# Editing a nanobody against a RidA family protein

Target, a RidA family protein: MSGVRQISSGSSFEALAGYSRAVVDGDWIHVSGTTGFDYLDMSIVDDAVQQTHQCFSNISAALAQADASLDDVVRVRYLLSDASLFAQVAPIFGHYFARARPAATAMVVGLIDPRMKIEIEVTARRGASSGA

Starting nanobody (the binder, numbered sequentially): QVQLQESGGGLVQAGGSLRLSCAASGSISSINMVGWYRQAPGKLRELVAAIRSSGTTYYADSVKGRFTISRDNAKNTVYLQMNSLKAEDTAVYYCNAQERRPYDFRNYWGQGTQVTVSS

Modelled complex:
């Protein structure tokens, strides 16, 4: 079994704060908290629904580097800036995770950038979707 | 279904240039982003450059000013022009295309093309 691998975006902030986009440990993939920024141009739209879609896009890209997909997610944490957002975004969670149905936590917290309305953290296991 | 084929890798001396191609086939009209990734032995896989269907581009800091990503829609091909190559650019380069679907994202990978930069 190979050792732990890090997936990096090459961001200087990852080096400064000592974190990776994701960590791969065997079949397990630990994806860092993921925001609604479009990382290609570092823009973020104000709309919470669109930020949620962008979070899933960014997570999917990270998982793909480890040969995994959203269907392999077994644990998710949703970090919301305000409780009133949950009704808007929870149905979206249900659609993206209709097959995977991961263990989940949702909470209201302060987020590092005030434009952020949602941040999503997932853990996946490669092959989880085929082994169920 | 999207299939990707990389080409254009090879051996080049430091300071030289290569152009990688990522040719796509299949149901390509739904692809909104193509990225080039690289992985050196014992190193992390990293995103090097990306281009969105809108034309928006991204470059990792390590390649800015030396690499240029471009797209030829008529040929369904994305290129990575790599200039001023350095030994640290040695890696297998992979093309990735991300398809956005309602409530799903699919990622397609090529098999990779080796780039080796000799000093």
């Amino acid at each position: 079994m190979s050792g732990v691998r890090q997936i990096s975006s090459g961001s200087s902030f990852e080096a400064l704060a000592g974190y990776s986009r994701a960590v791969v440990d065997g079949d397990w993939i630990h994806v860092s908290g993921t925001t609604g920024f479009d990382y290609l141009d570092m823009s973020i739209v104000d709309d919470a629904v669109q930020q949620t879609h962008q979070c899933f896009s960014n997570i999917s890209a990270a998982l793909a580097q480890a040969d995994a997909s959203l269907d392999d997610v077994v644990r998710v944490r949703y970090l919301l800036s305000d409780a009133s957002l949950f009704a808007q975004v929870a149905p979206i969670f249900g659609h993206y995770f209709a097959r995977a149905r991961p263990a989940a936590t949702a909470m209201v917290v302060g987020l590092i950038d005030p434009r952020m309305k949602i941040e999503i953290e997932v853990t996946a296991r490669r092959g989880a979707s085929s082994g169920a | 279904q999207v299939q990707l084929q990389e080409s254009g890798g090879g051996l080049v001396q430091a300071g030289g240039s290569l152009r990688l191609s990522c040719a796509a086939s299949g149901s390509i009209s739904s692809i909104n982003m193509v990225g080039w990734y690289r992985q050196a032995p014992g190193k992390l896989r990293e995103l090097v450059a990306a281009i969105r269907s809108s034309g928006t581009t991204y470059y990792a800091d390590s390649v800015k000013g030396r690499f240029t990503i471009s797209r030829d829609n008529a040929k369904n091909t994305v290129y990575l022009q790599m200039n001023s190559l350095k030994a640290e650019d040695t890696a297998v380069y992979y093309c990735n295309a991300q398809e956005r679907r309602p409530y799903d994202f699919r990622n397609y990978w090529g098999q990779g093309t080796q780039v080796t930069v000799s000093s």

All structures and binding outcomes here are computed predictions, not laboratory measurements.

## 1. Met33Thr

Binder Met33, in CDR1, rests against target Leu40. Is Met33Thr bad news for binding?

Result: Yes, predicted binding suffers, and the starting design stays the incumbent, the best so far. The variant cannot be placed reliably on the target. Shorter threonine may give up a hydrophobic contact that this design needs.

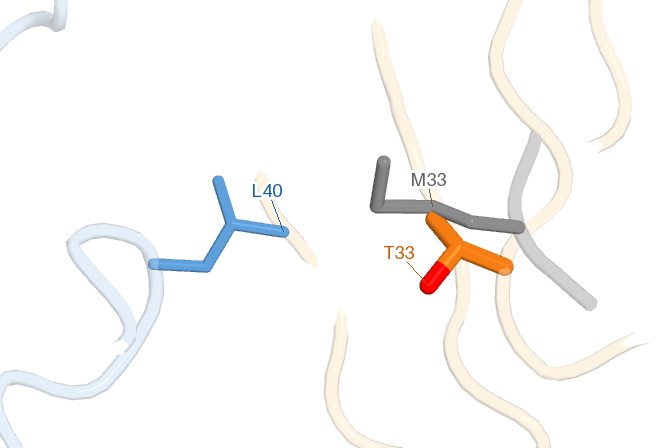
Met33Thr beside target Leu40, with the old side chain gray, the new one orange and the target blue. Dashes in these pictures mark polar contacts in a single prediction; the discussion ignores those that don't recur across predictions.

## 2. Gln98Glu, Asn107His

In CDR3, Gln98 hydrogen-bonds to target Ser57, while Asn107 bonds to target Ser60 and touches Ala64. Does this variant lose or gain affinity?

Result: It gains predicted affinity and becomes the incumbent. Glu98 only grazes Ser57, but His107 keeps the Ser60 bond and lies against both Ala61 and Ala64. Its ring may cover this helix better, though neither edit is tested alone.

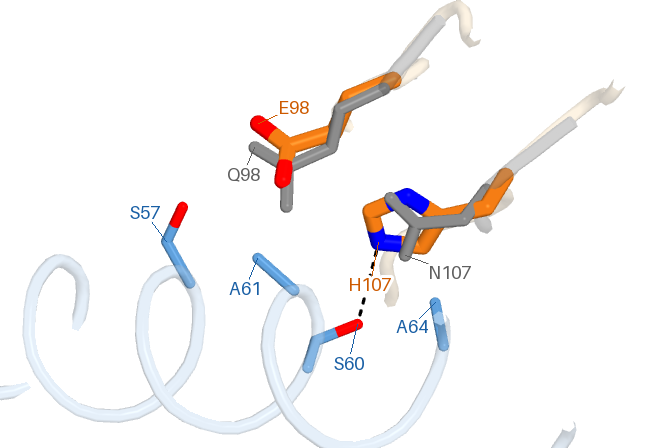
Asn107His and Gln98Glu near target Ser57, Ser60, Ala61 and Ala64.

## 3. Met33Thr, Arg52Lys, Asp104Glu, Phe105Val

Met33 touches target Leu40, and CDR2's Arg52 forms a salt bridge with target Asp38. In CDR3, Asp104 pairs with target Arg99, and Phe105 contacts target Phe56, Ser57, Ser60 and Tyr96. Would these edits give a better binder?

Result: Yes, a better predicted binder, and all four carry forward. Lys52 bridges both Asp38 and target Asp41, and framework Arg45 pairs with target Asp67. These charge pairs may outweigh the thinner contacts elsewhere: Thr33 skims Leu40, Glu104 skims Tyr96, and Val105 keeps only Ser60. Thr33 is evidently tolerable in this company.

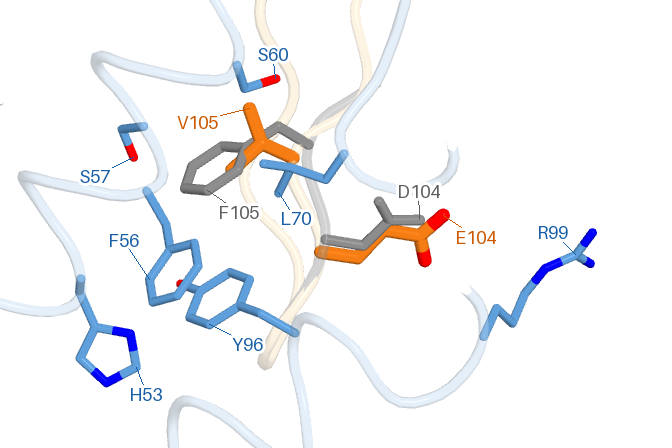
Phe105Val and Asp104Glu near target Phe56, Ser57, Ser60, Tyr96 and Arg99.

## 4. Ala50Leu, Thr56Lys, Tyr103Met, Glu104Trp

In CDR2, Ala50 touches target Leu40 and Thr56 brushes target Asp41. CDR3's Tyr103 nestles among target His53, Ile92, His95 and Tyr96, which Glu104 grazes. Do these edits hurt binding?

Result: Yes, predicted binding falls sharply. Leu50 and Lys56 add no contacts, Met103 makes only a backbone bond to His53, and Trp104 sits loosely. Binder His107 also loses its bond to target Ser60. Removing the tyrosine ring from its largely aromatic surroundings may contribute.

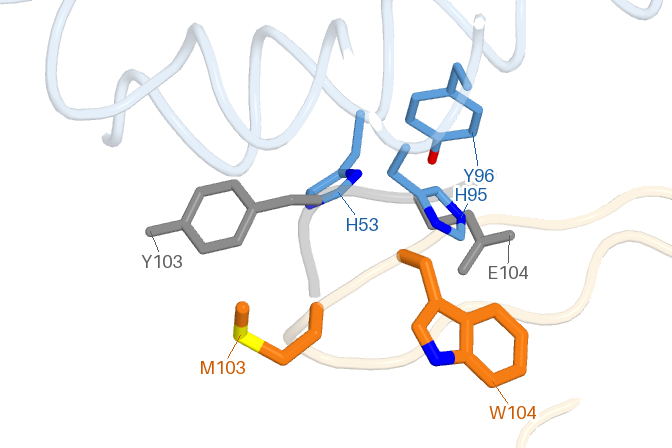
Tyr103Met and Glu104Trp near target His53, His95 and Tyr96, with the old binder laid onto the new pose.

## 5. Asn32Ala, Thr56Ile, Tyr58Lys, Glu104Ser

CDR1's Asn32 has no lasting contact, while Thr56 and Glu104 brush target Asp41 and Tyr96, respectively. CDR2's Tyr58 touches target Leu40 and bonds to the target's Ser9 backbone. How does this variant stack up against the incumbent?

Result: Behind it, in the prediction. Lys58 still touches Leu40 but bonds to the backbone of target Tyr39 instead. The other contacts hardly change, leaving the loss unexplained.

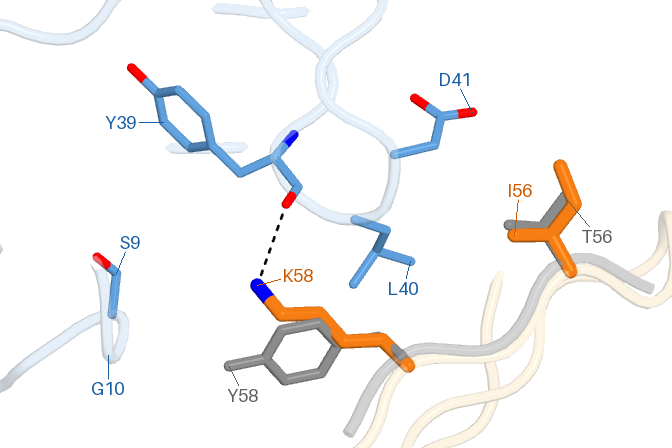
Tyr58Lys and Thr56Ile near target Ser9, Tyr39, Leu40 and Asp41.

## 6. Lys52Arg, Tyr58Asn, Tyr103Gln

Lys52 bridges target Asp38 and Asp41, Tyr58 contacts target Ser9 and Leu40, and Tyr103 sits by target His53, Ile92, His95 and Tyr96. How do these edits look for binding?

Result: Very poor; predicted binding deteriorates greatly, and no dependable pose emerges. Trading two rings for smaller polar groups may weaken two separate patches at once.

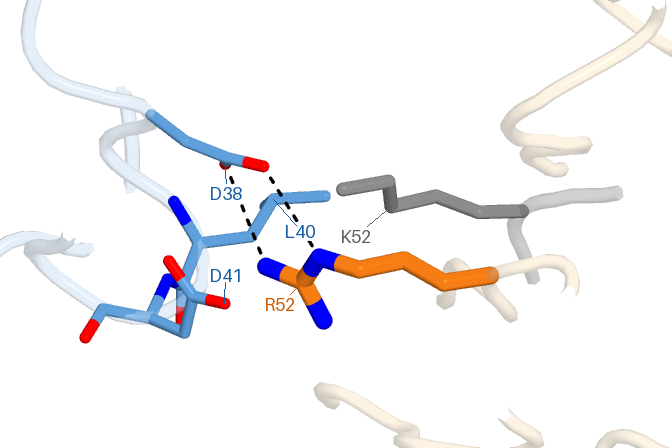
Lys52Arg near target Asp38, Leu40 and Asp41.

## 7. Val34Met

CDR1's Val34 makes no persistent contact with the target. Is Val34Met bad news for binding?

Result: No, good news: predicted binding rises, making this the incumbent. Met34 does not engage the target either. Framework Leu44 gains target Ala66, and Arg45 trades its salt bridge for contact and a backbone bond with target Gln65. Lys52 slips off target Leu40, and Tyr103 loosens from target His53. Position 34 usually faces the nanobody's core, so the effect is probably indirect.

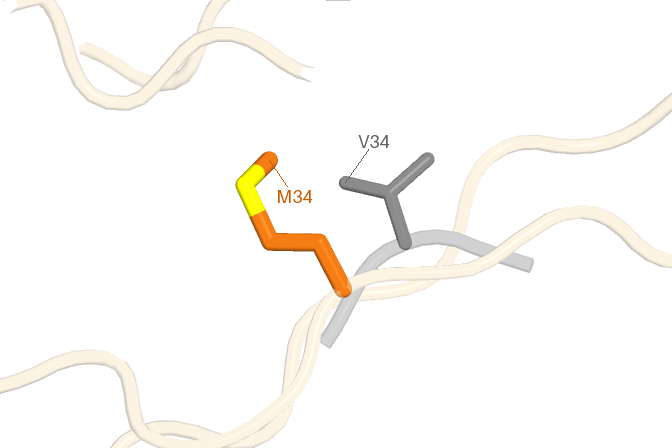
Val34Met, with no target residue close enough to draw.

## 8. Thr56Ile, Tyr58Lys, Arg101Gly

Thr56 brushes target Asp41, Tyr58 now lies against target Gly10 and Leu40, and CDR3's Arg101 has no stable partner. Does this variant lose or gain affinity?

Result: It gains predicted affinity and takes over as incumbent. Ile56 settles against Asp41, and Lys58 bonds to the Gly10 backbone while keeping Leu40. Gly101 stays free of the target. Both CDR2 edits also appear in the losing variant 5, so their value may depend on the accompanying residues.

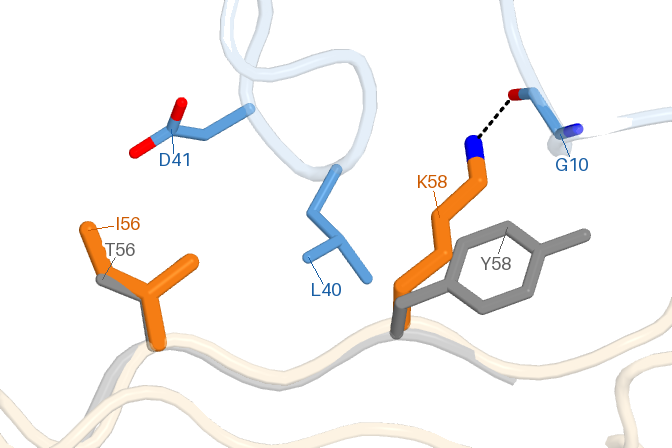
Tyr58Lys and Thr56Ile near target Gly10, Leu40 and Asp41.

## 9. Asn32His, Glu104Ser

Asn32 now grazes target Asp38, while Glu104 hydrogen-bonds to target His95 and rests against it and Tyr96. Would these edits give a better binder?

Result: No, a worse one, by prediction. His32 also just grazes Asp38. Ser104 touches His95 but loses the bond and Tyr96, probably because serine lacks glutamate's reach.

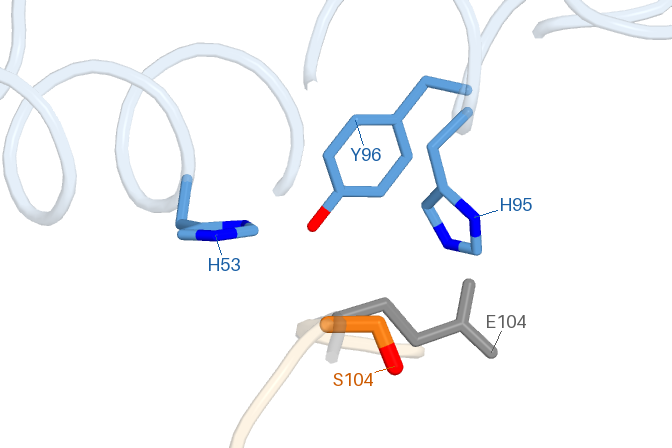
Glu104Ser near target His53, His95 and Tyr96.

## 10. Glu104Arg

Glu104 bonds to target His95 and touches Tyr96. Does Glu104Arg hurt binding?

Result: Yes, it hurts predicted binding badly. Arg104 touches both rings but makes no hydrogen bond. This lone edit suggests that length is not enough, and that the site prefers a negatively charged hydrogen-bond acceptor.

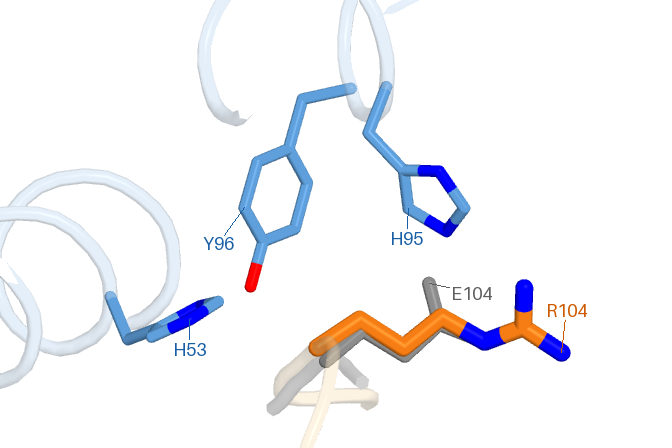
Glu104Arg near target His53, His95 and Tyr96.

## 11. Ile56Arg, Tyr103Arg, Glu104Pro

Ile56 rests on target Asp41, Tyr103 now only skims target His53 and His95, and Glu104 holds His95 and Tyr96. How does this variant stack up against the incumbent?

Result: Far behind it in predicted binding, with no trustworthy pose. Proline cannot make glutamate's bond and may distort CDR3, although either arginine could share the blame.

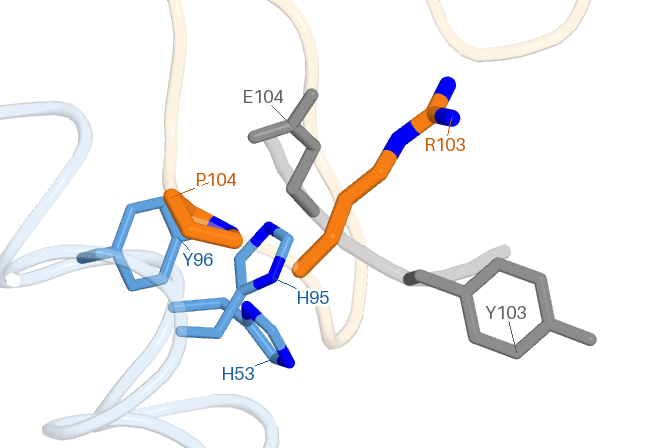
Glu104Pro and Tyr103Arg near target His53, His95 and Tyr96, with the variant laid onto the earlier design's pose.

## 12. Ile28Thr, Asn32Ala, Thr33Ile, Glu104Ser

In CDR1, Ile28 has no lasting contact, Asn32 grazes target Asp38, and Thr33 grazes target Leu40. Glu104 holds target His95 and Tyr96. How do these edits look for binding?

Result: Poor; predicted binding deteriorates. Thr28 and Ala32 have no steady partners. Ile33 meets Leu40 more fully, and binder Arg100 and Tyr103 gain contacts. However, Ser104 gives up His95, and the framework loses backbone bonds to target Arg5 and Gln65. Those losses plausibly outweigh the gains.

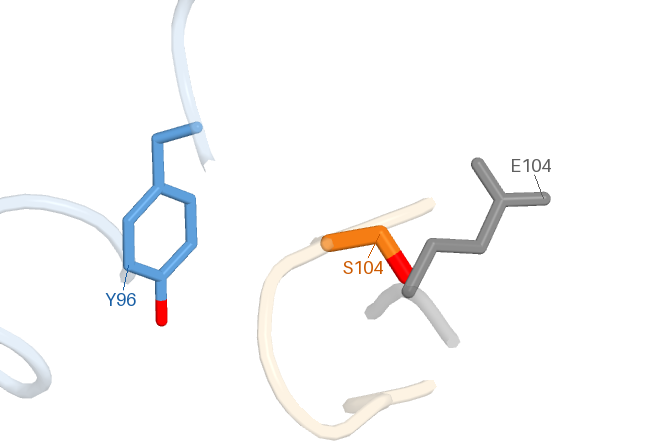
Glu104Ser near target Tyr96, with the old binder laid onto the new pose.

## 13. Lys58Leu, Val105Ile

Lys58 bonds to target Gly10 and touches Leu40. Val105 now contacts target His53 and Ser57, and its backbone bonds to target Tyr96. Are these edits bad news for binding?

Result: No, it's neutral news: predicted binding is about level, and the incumbent stays. Ile105 reproduces valine's contacts, while Leu58 keeps Leu40 without the Gly10 bond. That bond may be dispensable.

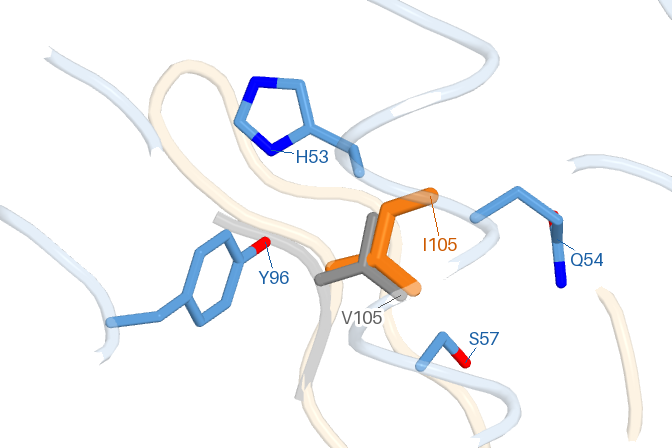
Val105Ile near target His53, Gln54, Ser57 and Tyr96.

## 14. Lys52Asn, Ile56Gly, Glu98Gln

Lys52 bridges target Asp38 and Asp41, Ile56 rests on Asp41, and Glu98 now hydrogen-bonds to target Ser57. Does this variant lose or gain affinity?

Result: It loses much predicted affinity. Asn52 offers just a hydrogen bond to Asp41, Gly56 loses contact, and Gln98 switches to target Gln54. Binder Glu104 and Val105 also loosen from target His95 and Tyr96. Losing both salt bridges is a likely contributor.

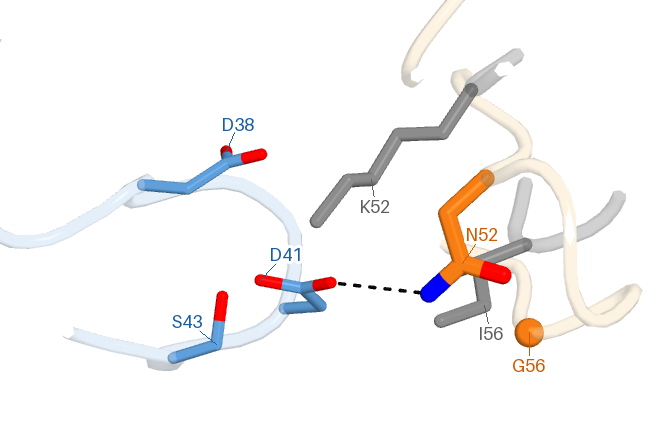
Lys52Asn and Ile56Gly near target Asp38, Asp41 and Ser43.

## 15. Asn32Val, Lys52Asn, Glu98Leu

Asn32 brushes target Asp38, Lys52 pairs with Asp38 and Asp41, and Glu98 bonds to target Ser57. Would these edits give a better binder?

Result: No, a far worse predicted binder. Val32 drifts out of contact, Asn52 merely touches target Leu40, and Leu98 cannot keep the Ser57 bond. Binder Glu104 also loses target His95 and Tyr96. Removing charge pairs and hydrogen bonds together probably explains the drop.

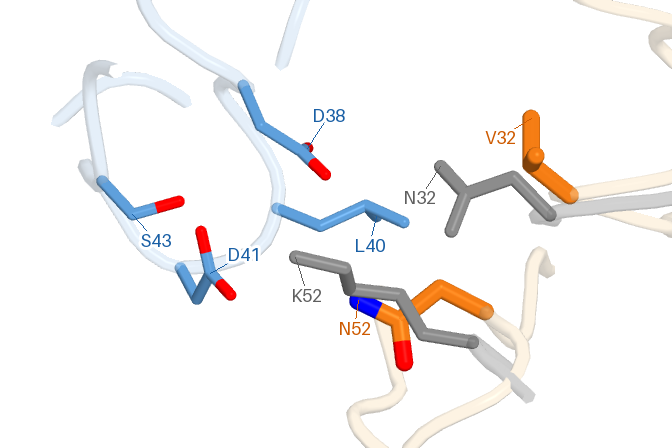
Lys52Asn and Asn32Val near target Asp38, Leu40, Asp41 and Ser43.

## What this target wants

The best design is variant 8, with a confidently modelled interface and far better predicted binding than the start. It carries Met33Thr, Val34Met, Arg52Lys, Thr56Ile, Tyr58Lys, Gln98Glu, Arg101Gly, Asp104Glu, Phe105Val and Asn107His.

Final sequence: QVQLQESGGGLVQAGGSLRLSCAASGSISSINTMGWYRQAPGKLRELVAAIKSSGITKYADSVKGRFTISRDNAKNTVYLQMNSLKAEDTAVYYCNAEERGPYEVRHYWGQGTQVTVSS

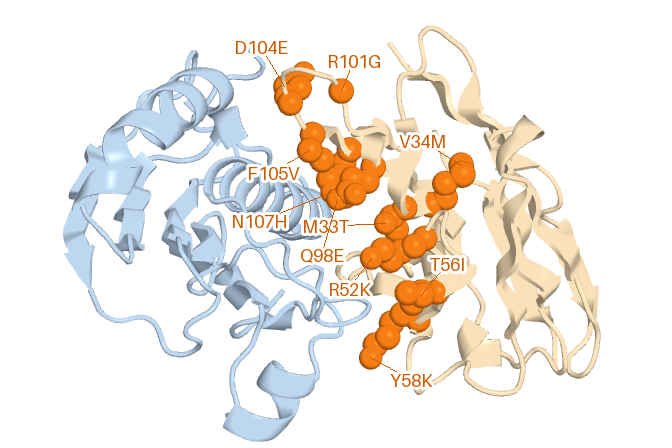
The final complex, with the target pale blue, the binder pale orange and side chains that differ from the start as orange spheres.

Along the target's Asp38–Asp41 loop, the predictions favor a positive lysine at binder position 52 to reach both aspartates. Beside it, Ile56 rests on target Asp41, while Ala50 and a lysine or leucine at 58 cover target Leu40.

Against the target's helices, they favor binder Glu104 to bond with His95, polar Glu98 and His107 at Ser57, and a branched valine or isoleucine at 105. Binder Arg100 adds a bond to target Gln54.

The binder's framework also carries the interface: Gly42 bonds to target Arg5, Leu44 fits among target Arg5, Ile7, Val24 and Ala66, Tyr37 and Arg45 meet target Gln65, and Trp109 covers target Ala64. Met34 appears to help from outside the interface.

The predictions argue most directly against arginine at binder position 104, and serine there accompanies a loss each time. They also disfavor neutralizing Lys52 or replacing Glu98 or Tyr103, though those edits only come in combinations, and Tyr103's light final contacts do not explain its apparent value.